Client: My target is a histidine kinase dimerization/phosphoacceptor domain-containing protein from Actinomycetes, possibly just one domain: AVRNRLARELHDSVGHALSAVTLQAGAARRVLDSDPGFVREALTAIEETTRRTVGELDAVLGLLRQDGDGADALA

My starting antibody Fv is: VH: QVQLQESGPGLVEPSGTLSLTCAVSGGSSSSLFQATWVRQTPGTGLEWIGEILVNGYIIYNPSLKSRVTISVDKSKNQFSLKLSSVIAADTAAYYCARPSEDSPHDRYWGQGTLVTVSS VL: DIQMTQSPSSLSASVGDRVSITCRASQNIGNDVNWYQQKPGKAPKLLINAASNLGSGVPSRVSGSGSGTDFTLTISSLQSEDFATYYCQQNWKAPPTFGQGTKVEIK

Predicted complex (target, then binder):
């Protein structure tokens, strides 16, 4: 039950991030010629979202590896 | 389930201002992204009016940009449309829409509201 | 603005028929075409995004294809609920624009 809840929460977090990136990229493309200032802002937002999401994923994966790898590392 | 409902006067005098509100209910919707107004007439078909982008930036159809304002009230979970200096050609069914939080290519739509510009 | 031209403007068909609707963009738009279905008095319903990706709950008899300037919506075996008007919409460049619509009527 706890593992299933964590899996759903991670899937939701990554899904929200991917949806945001998809919308940001589409918006940037649609106004590429007419509003390059917005395009720069959208690309910056995509980079931040991706970096944050990778960090969250690494933290969760690190916790899972520490549970499985922690005994080996201490040994 | 997310539901959208348009509201506002159904009849507007020429040269007046069309004013509509889209109320969003029933969802876990974040402040995301691409709340949109679209209108439809038998003569011009479907026409995108404008949308609220990520970070709150708003873009408009250039054909309407001088007369249109879209705004958001996050405290009421509403967004709105104002179109000034209306003419008969602005008579249309007006729809609000926004993307699904879980899938950016799915959209929740309001039922639409007919606005008539009548002299 | 990018113009989207649909063909045909209307067609008559029977349950079980295969129907195809085409849409031509006035310039290359990659695969950035959406297809919508609309029934009288209702809001449009998204069927296809990115030329070929089915929306949620859309039956597999509906498919989309094409890239560049020429796109096709196909319903492989028409059902009674498929009689509606269909619109393509480019999402490549603002303002997003729609085709004029194709009305699919019962024969």

Where does it sit?

Consultant: On a helical surface, where the heavy chain covers target Leu23, Ala27 and Phe38, and both chains form salt bridges with target arginines. Structures and binding outcomes here are all predictions, with nothing measured. Numbering is sequential along each chain. Antibody residues are marked heavy or light; all others are the target's.

Client: What does heavy Tyr57Met/heavy Pro104Leu/light Lys93Ala do?

Consultant: It is predicted to improve binding and becomes the running best. Heavy Met57, in CDR-H2, extends the tyrosine's Phe38 contact to Glu41 and Ala42, perhaps through flexibility. Heavy Leu104, in CDR-H3, keeps Ser19 and Thr22 but leaves Leu23, and light Ala93 gives up a salt bridge with Asp33. The pose shifts too, so no single replacement earns the credit.

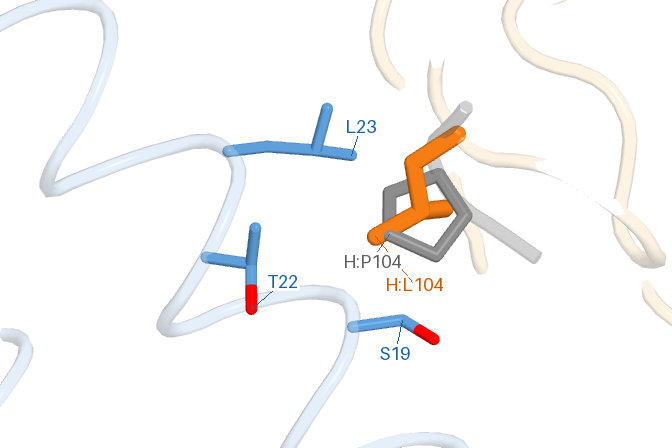
Heavy Pro104Leu beside Ser19, Thr22 and Leu23, with the old side chain gray, the new orange and target residues blue. Dashes in these pictures mark polar contacts in a single prediction; the description keeps to bonds found in a majority of the models.

Client: And heavy Leu32Tyr/heavy Leu104Lys?

Consultant: This mutant ranks lower. Heavy Tyr32, in CDR-H1, trades Ser19 for His16, Ala20 and a hydrogen bond to the Ala17 backbone. Heavy Lys104 loses the leucine's hold on Ser19 and Thr22, an uncharged patch that may suit lysine poorly.

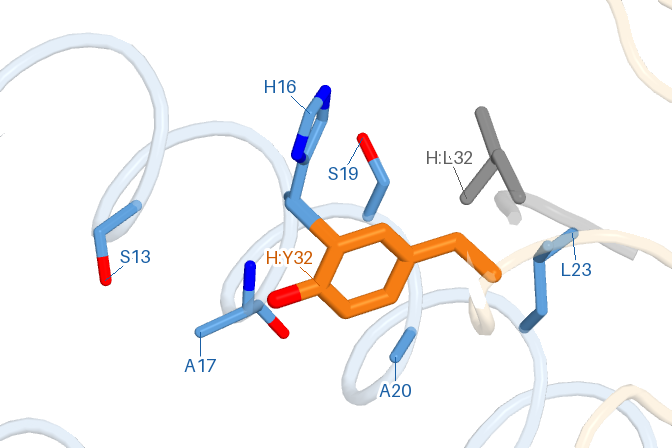
Heavy Leu32Tyr near His16, Ala17, Ser19 and Ala20.

Client: Heavy Leu32Pro/light Asp32Gly?

Consultant: The pair is predicted to impair binding. Heavy position 32 lets go of Ser19, and light position 32, in CDR-L1, loses its salt bridge with Arg29. New light-chain backbone hydrogen bonds to Arg29 apparently do not compensate.

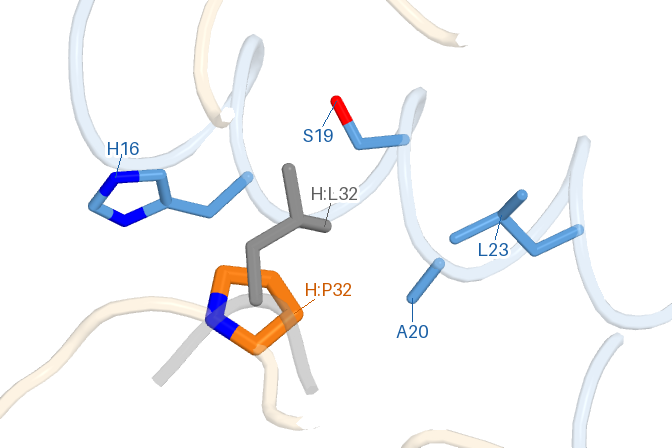
Heavy Leu32Pro near His16, Ser19, Ala20 and Leu23.

Client: How about heavy Pro99Leu/light Ala94Glu?

Consultant: It ranks far lower. Heavy position 99 touches Leu23 either way. Light Glu94, in CDR-L3, keeps the backbone hydrogen bond with Arg30 but moves its packing from Arg30 to Val31, possibly an awkward neighbor for a charge.

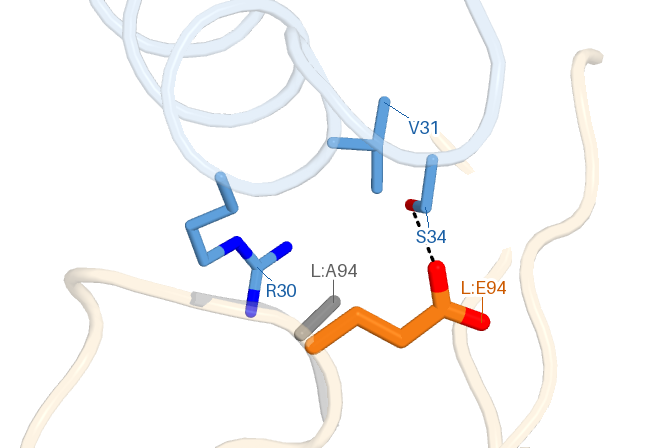
Light Ala94Glu with Arg30, Val31 and Ser34.

Client: Heavy Val54Tyr/heavy Glu101Asn?

Consultant: These are predicted to improve binding, giving a new running best. Heavy Tyr54 retains the valine's packing against Ala20 and Gln24 and adds hydrogen bonds to Gln24 and the Ala20 backbone. Heavy position 101 goes from no stable contact to grazing Ser19, so the tyrosine is the likelier contributor.

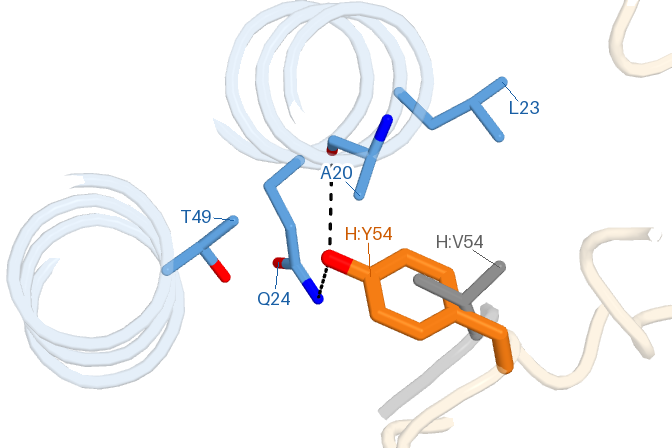
Heavy Val54Tyr among Ala20, Leu23, Gln24 and Thr49.

Client: What about heavy Ser30Tyr/heavy Leu32Ala/heavy Met57Arg?

Consultant: That ranks much lower. Heavy Tyr30 loses a backbone hydrogen bond to His16, and little heavy Ala32 abandons His16, Ser19, Ala20 and Leu23. Heavy Arg57 gains salt bridges with Asp35 and Glu41, but the pose shifts, and the lost packing probably outweighs them.

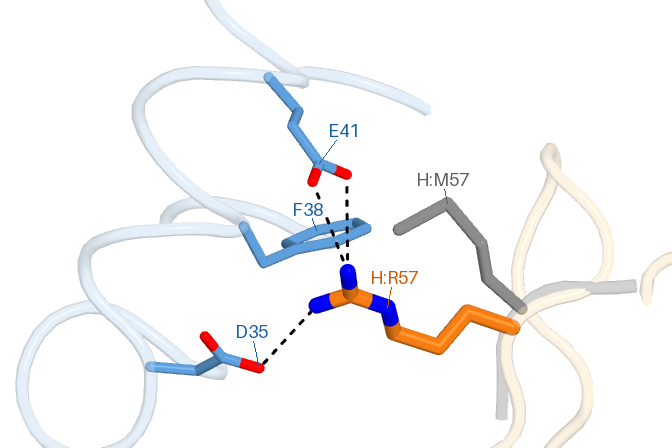
Heavy Met57Arg near Asp35, Phe38 and Glu41, with the old binder laid onto the new pose.

Client: Heavy Leu53Ile/light Asp32Pro?

Consultant: The mutant is predicted to impair binding. Heavy Ile53 contacts Gln24 instead of Ala27, while light Pro32 cannot pair with Arg29 as aspartate does. That charge pair is again the suspected loss.

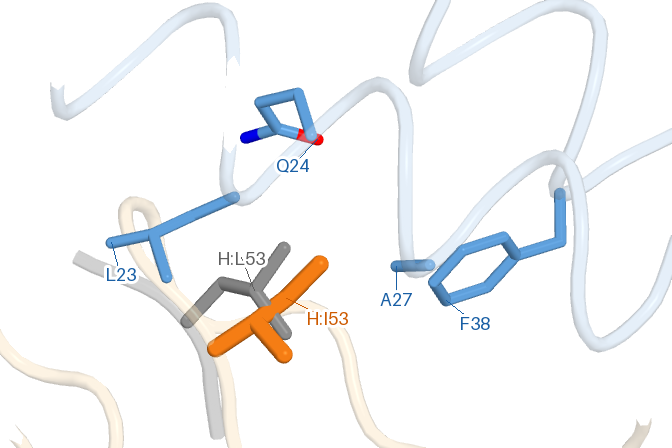
Heavy Leu53Ile near Leu23, Gln24, Ala27 and Phe38.

Client: And heavy Ser31Tyr/heavy Pro99Leu/heavy Leu104His?

Consultant: It ranks far lower. Heavy Tyr31 newly reaches His16, heavy Leu99 keeps Leu23, and heavy His104 adds a hydrogen bond to Ser19. Elsewhere, heavy Leu32 leaves His16 and heavy Asn55 loses its bond to Gln24, but the contacts hardly explain so large a drop.

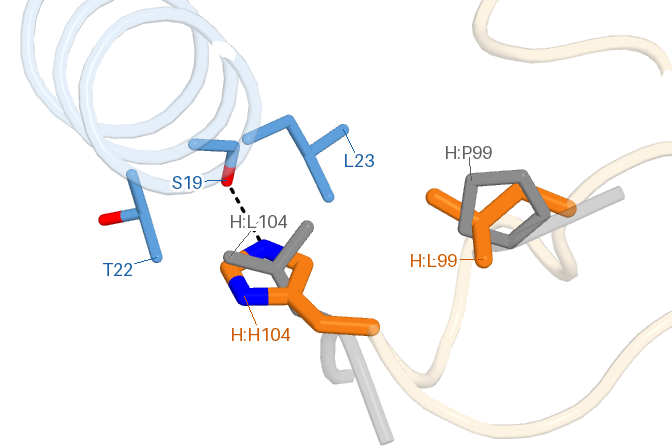
Heavy Leu104His and heavy Pro99Leu beside Ser19, Thr22 and Leu23.

Client: Heavy Ser30Arg/heavy Met57Leu?

Consultant: This one ranks lower. Heavy Arg30 exchanges a hydrogen bond to His16 for one to the Asp12 backbone. Heavy Leu57 touches the same three residues as methionine; its branched shape might fit less well, but the cause is unclear.

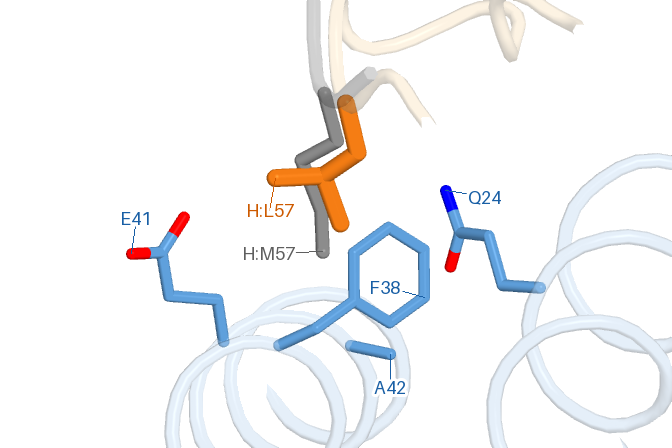
Heavy Met57Leu near Phe38, Glu41 and Ala42.

Client: Heavy Leu32Pro/heavy Ile58Ser?

Consultant: The combination is predicted to improve binding and becomes the running best. Heavy Pro32 holds His16, Ser19 and Ala20 while releasing Leu23. Heavy Ser31 gains a hydrogen bond to His16, and heavy Leu53 picks up Leu23 and Gln24. Heavy position 58 only skims Phe38 either way, so any effect is probably indirect. The same proline featured in a lower-ranking mutant, suggesting that context matters.

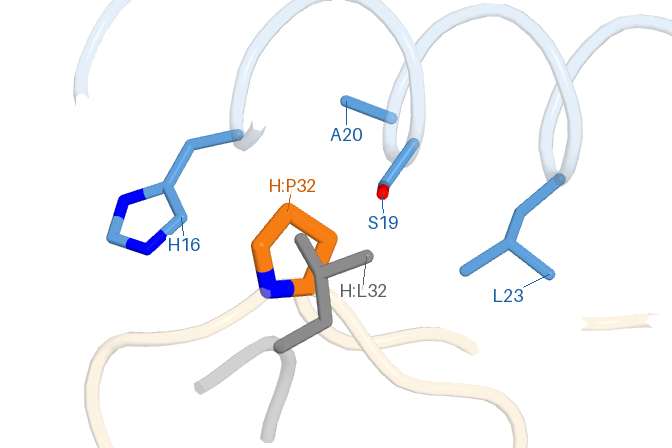
Heavy Leu32Pro with His16, Ser19, Ala20 and Leu23.

Client: What of heavy Ser58Thr/light Asn91Asp/light Pro96Leu?

Consultant: It ranks about level, so the running best stays. Heavy Thr58 remains peripheral, and light Asp91 gains a backbone hydrogen bond to Arg29. Light Leu96 meets Arg30 as light Ala94 stops packing there, plausibly an even trade.

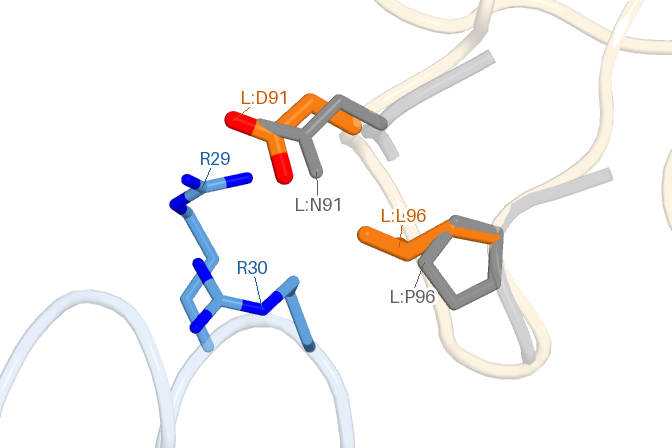
Light Asn91Asp and light Pro96Leu near Arg29 and Arg30.

Client: Heavy Pro32Glu/heavy Gln34Leu?

Consultant: These are predicted to impair binding sharply. Heavy Leu34 makes firmer contact with Leu23, but heavy Glu32 surrenders the proline's packing on His16, Ser19 and Ala20, and heavy Ser31 loses its hydrogen bond. That patch may tolerate a carboxylate poorly.

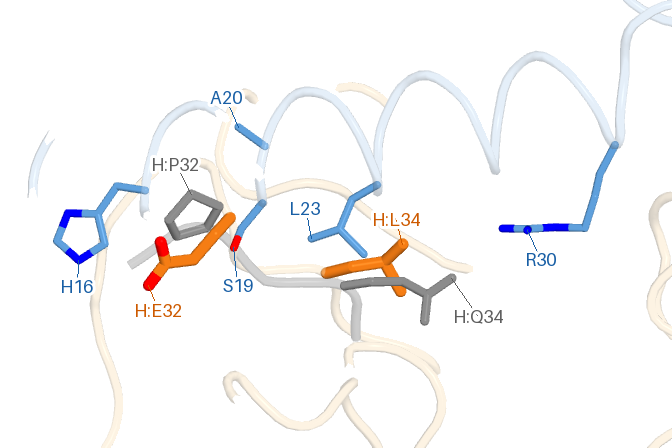
Heavy Pro32Glu and heavy Gln34Leu near His16, Ser19, Ala20, Leu23 and Arg30.

Client: Heavy Tyr54Val/heavy Met57Lys/light Ala93Tyr?

Consultant: The mutant ranks far lower. Heavy Val54 forfeits Leu23 and the Gln24 hydrogen bond. Heavy Lys57 forms a salt bridge with Glu41 but leaves Ala42, and light Tyr93, like alanine, only brushes Arg30. Heavy Pro32 also disengages, so the blame may be shared.

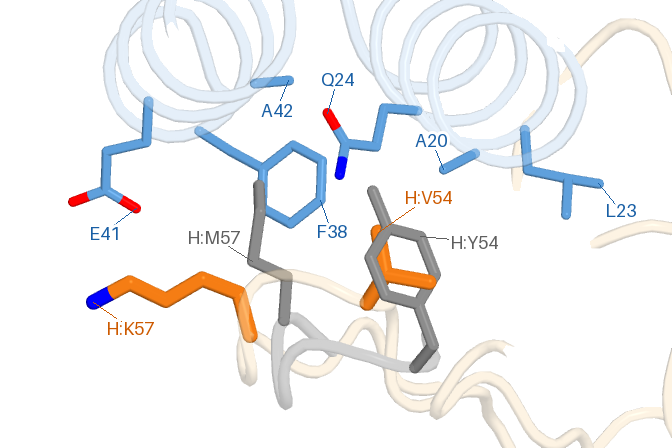
Heavy Met57Lys and heavy Tyr54Val near Ala20, Leu23, Gln24, Phe38, Glu41 and Ala42.

Client: And heavy Pro32Glu/heavy Ile59Thr?

Consultant: Together they are predicted to impair binding greatly. Heavy Glu32 again loses the packing around His16. Heavy Thr59, smaller and more polar than isoleucine, keeps Phe38 but drops Ala27 and Val31, probably leaving that hydrophobic patch underfilled.

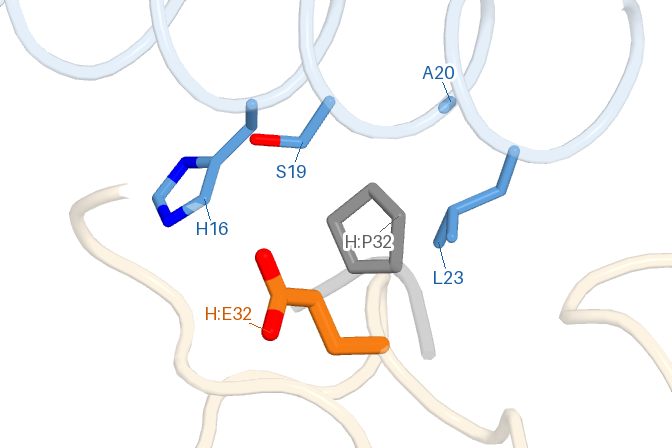
Heavy Pro32Glu near His16, Ser19, Ala20 and Leu23.

Client: Heavy Ser58Thr/light Pro96Leu?

Consultant: The ranking is essentially unchanged. Heavy Thr58 stays marginal, and light Leu96 again takes over Arg30 packing from light Ala94. Since the pair fares alike with or without light Asn91Asp, that replacement looks neutral.

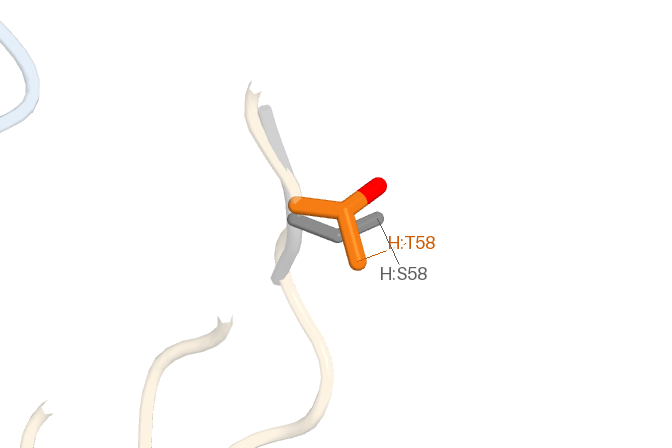
Heavy Ser58Thr, with no target residue close enough to draw.

Client: Heavy Ser31Asn/heavy Met57Gln?

Consultant: It ranks much lower. Heavy Asn31 loses the His16 hydrogen bond. Heavy Gln57 bonds to Glu41 and the Phe38 backbone but leaves Ala42, while heavy Tyr54 releases Gln24. New polar contacts apparently cannot cover those losses.

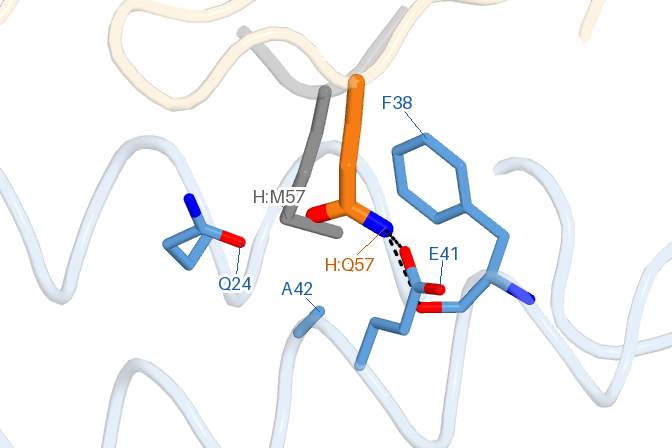
Heavy Met57Gln near Gln24, Phe38, Glu41 and Ala42.

Client: How about heavy Ser58Ile/light Asn91Gly?

Consultant: That is predicted to impair binding severely. Both positions have only glancing contacts before and after, the heavy with Phe38 and the light with Arg29 and Arg30. Yet heavy Leu53 loses Leu23 and heavy Tyr54 loses Gln24, hinting at an indirect effect on loop shape.

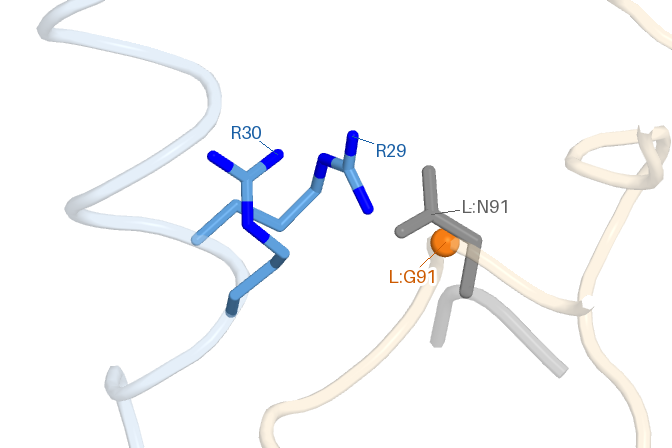
Light Asn91Gly beside Arg29 and Arg30.

Client: Heavy Glu51Trp/light Asp32Gly?

Consultant: This ranks far lower. Heavy Trp51 lies against Ala27 and Arg30 but sacrifices the Arg30 salt bridge, and light Gly32 removes the one with Arg29. Extra packing seems a poor substitute for those charge partners.

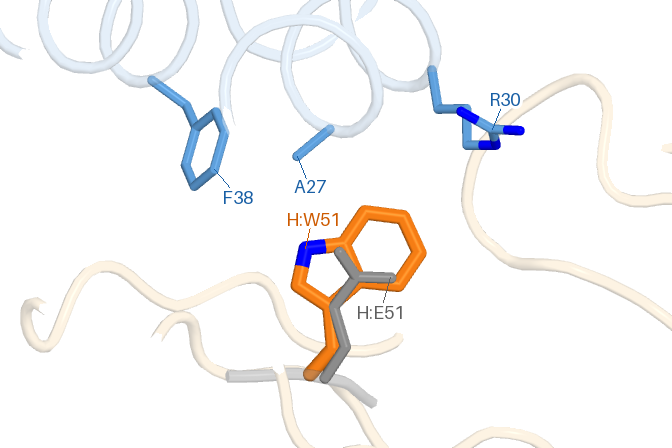
Heavy Glu51Trp near Ala27, Arg30 and Phe38.

Client: Which design ranks highest overall?

Consultant: The one carrying heavy Leu32Pro/heavy Val54Tyr/heavy Tyr57Met/heavy Ile58Ser/heavy Glu101Asn/heavy Pro104Leu/light Lys93Ala. It ranks far above the start, with a confidently predicted interface.

Its sequence is: VH: QVQLQESGPGLVEPSGTLSLTCAVSGGSSSSPFQATWVRQTPGTGLEWIGEILYNGMSIYNPSLKSRVTISVDKSKNQFSLKLSSVIAADTAAYYCARPSNDSLHDRYWGQGTLVTVSS VL: DIQMTQSPSSLSASVGDRVSITCRASQNIGNDVNWYQQKPGKAPKLLINAASNLGSGVPSRVSGSGSGTDFTLTISSLQSEDFATYYCQQNWAAPPTFGQGTKVEIK

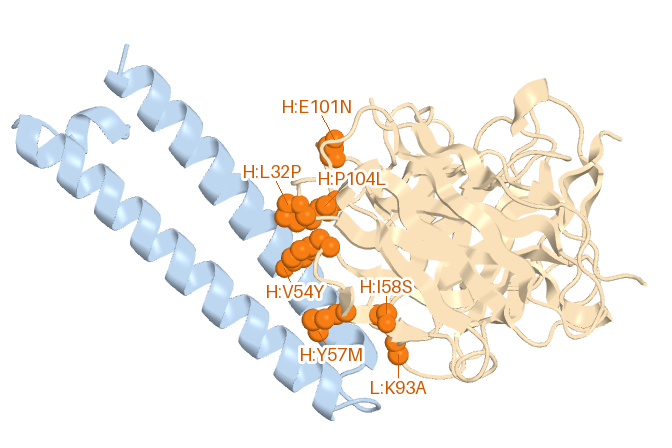
The final complex, target pale blue and binder pale orange, with side chains that differ from the start as orange spheres.

Client: So what does this target want?

Consultant: The predictions favor nonpolar packing along the helices, supported by a few polar anchors. That means heavy Pro32 against His16, Ser19 and Ala20, heavy Leu53 and heavy Leu104 around Leu23, and heavy Met57 and heavy Ile59 around Phe38. Heavy Tyr54 both packs and hydrogen-bonds at Gln24, while heavy Ser31 bonds to His16. Acidic heavy Glu51 and light Asp32 pair with Arg30 and Arg29, with small light Ala94 beside Arg30.

They disfavor mutants that remove those acids, put charged or polar side chains at heavy 57, 59 or 104, or place glutamate at heavy 32 or light 94. Because replacements come in groups, these individual preferences remain inferences.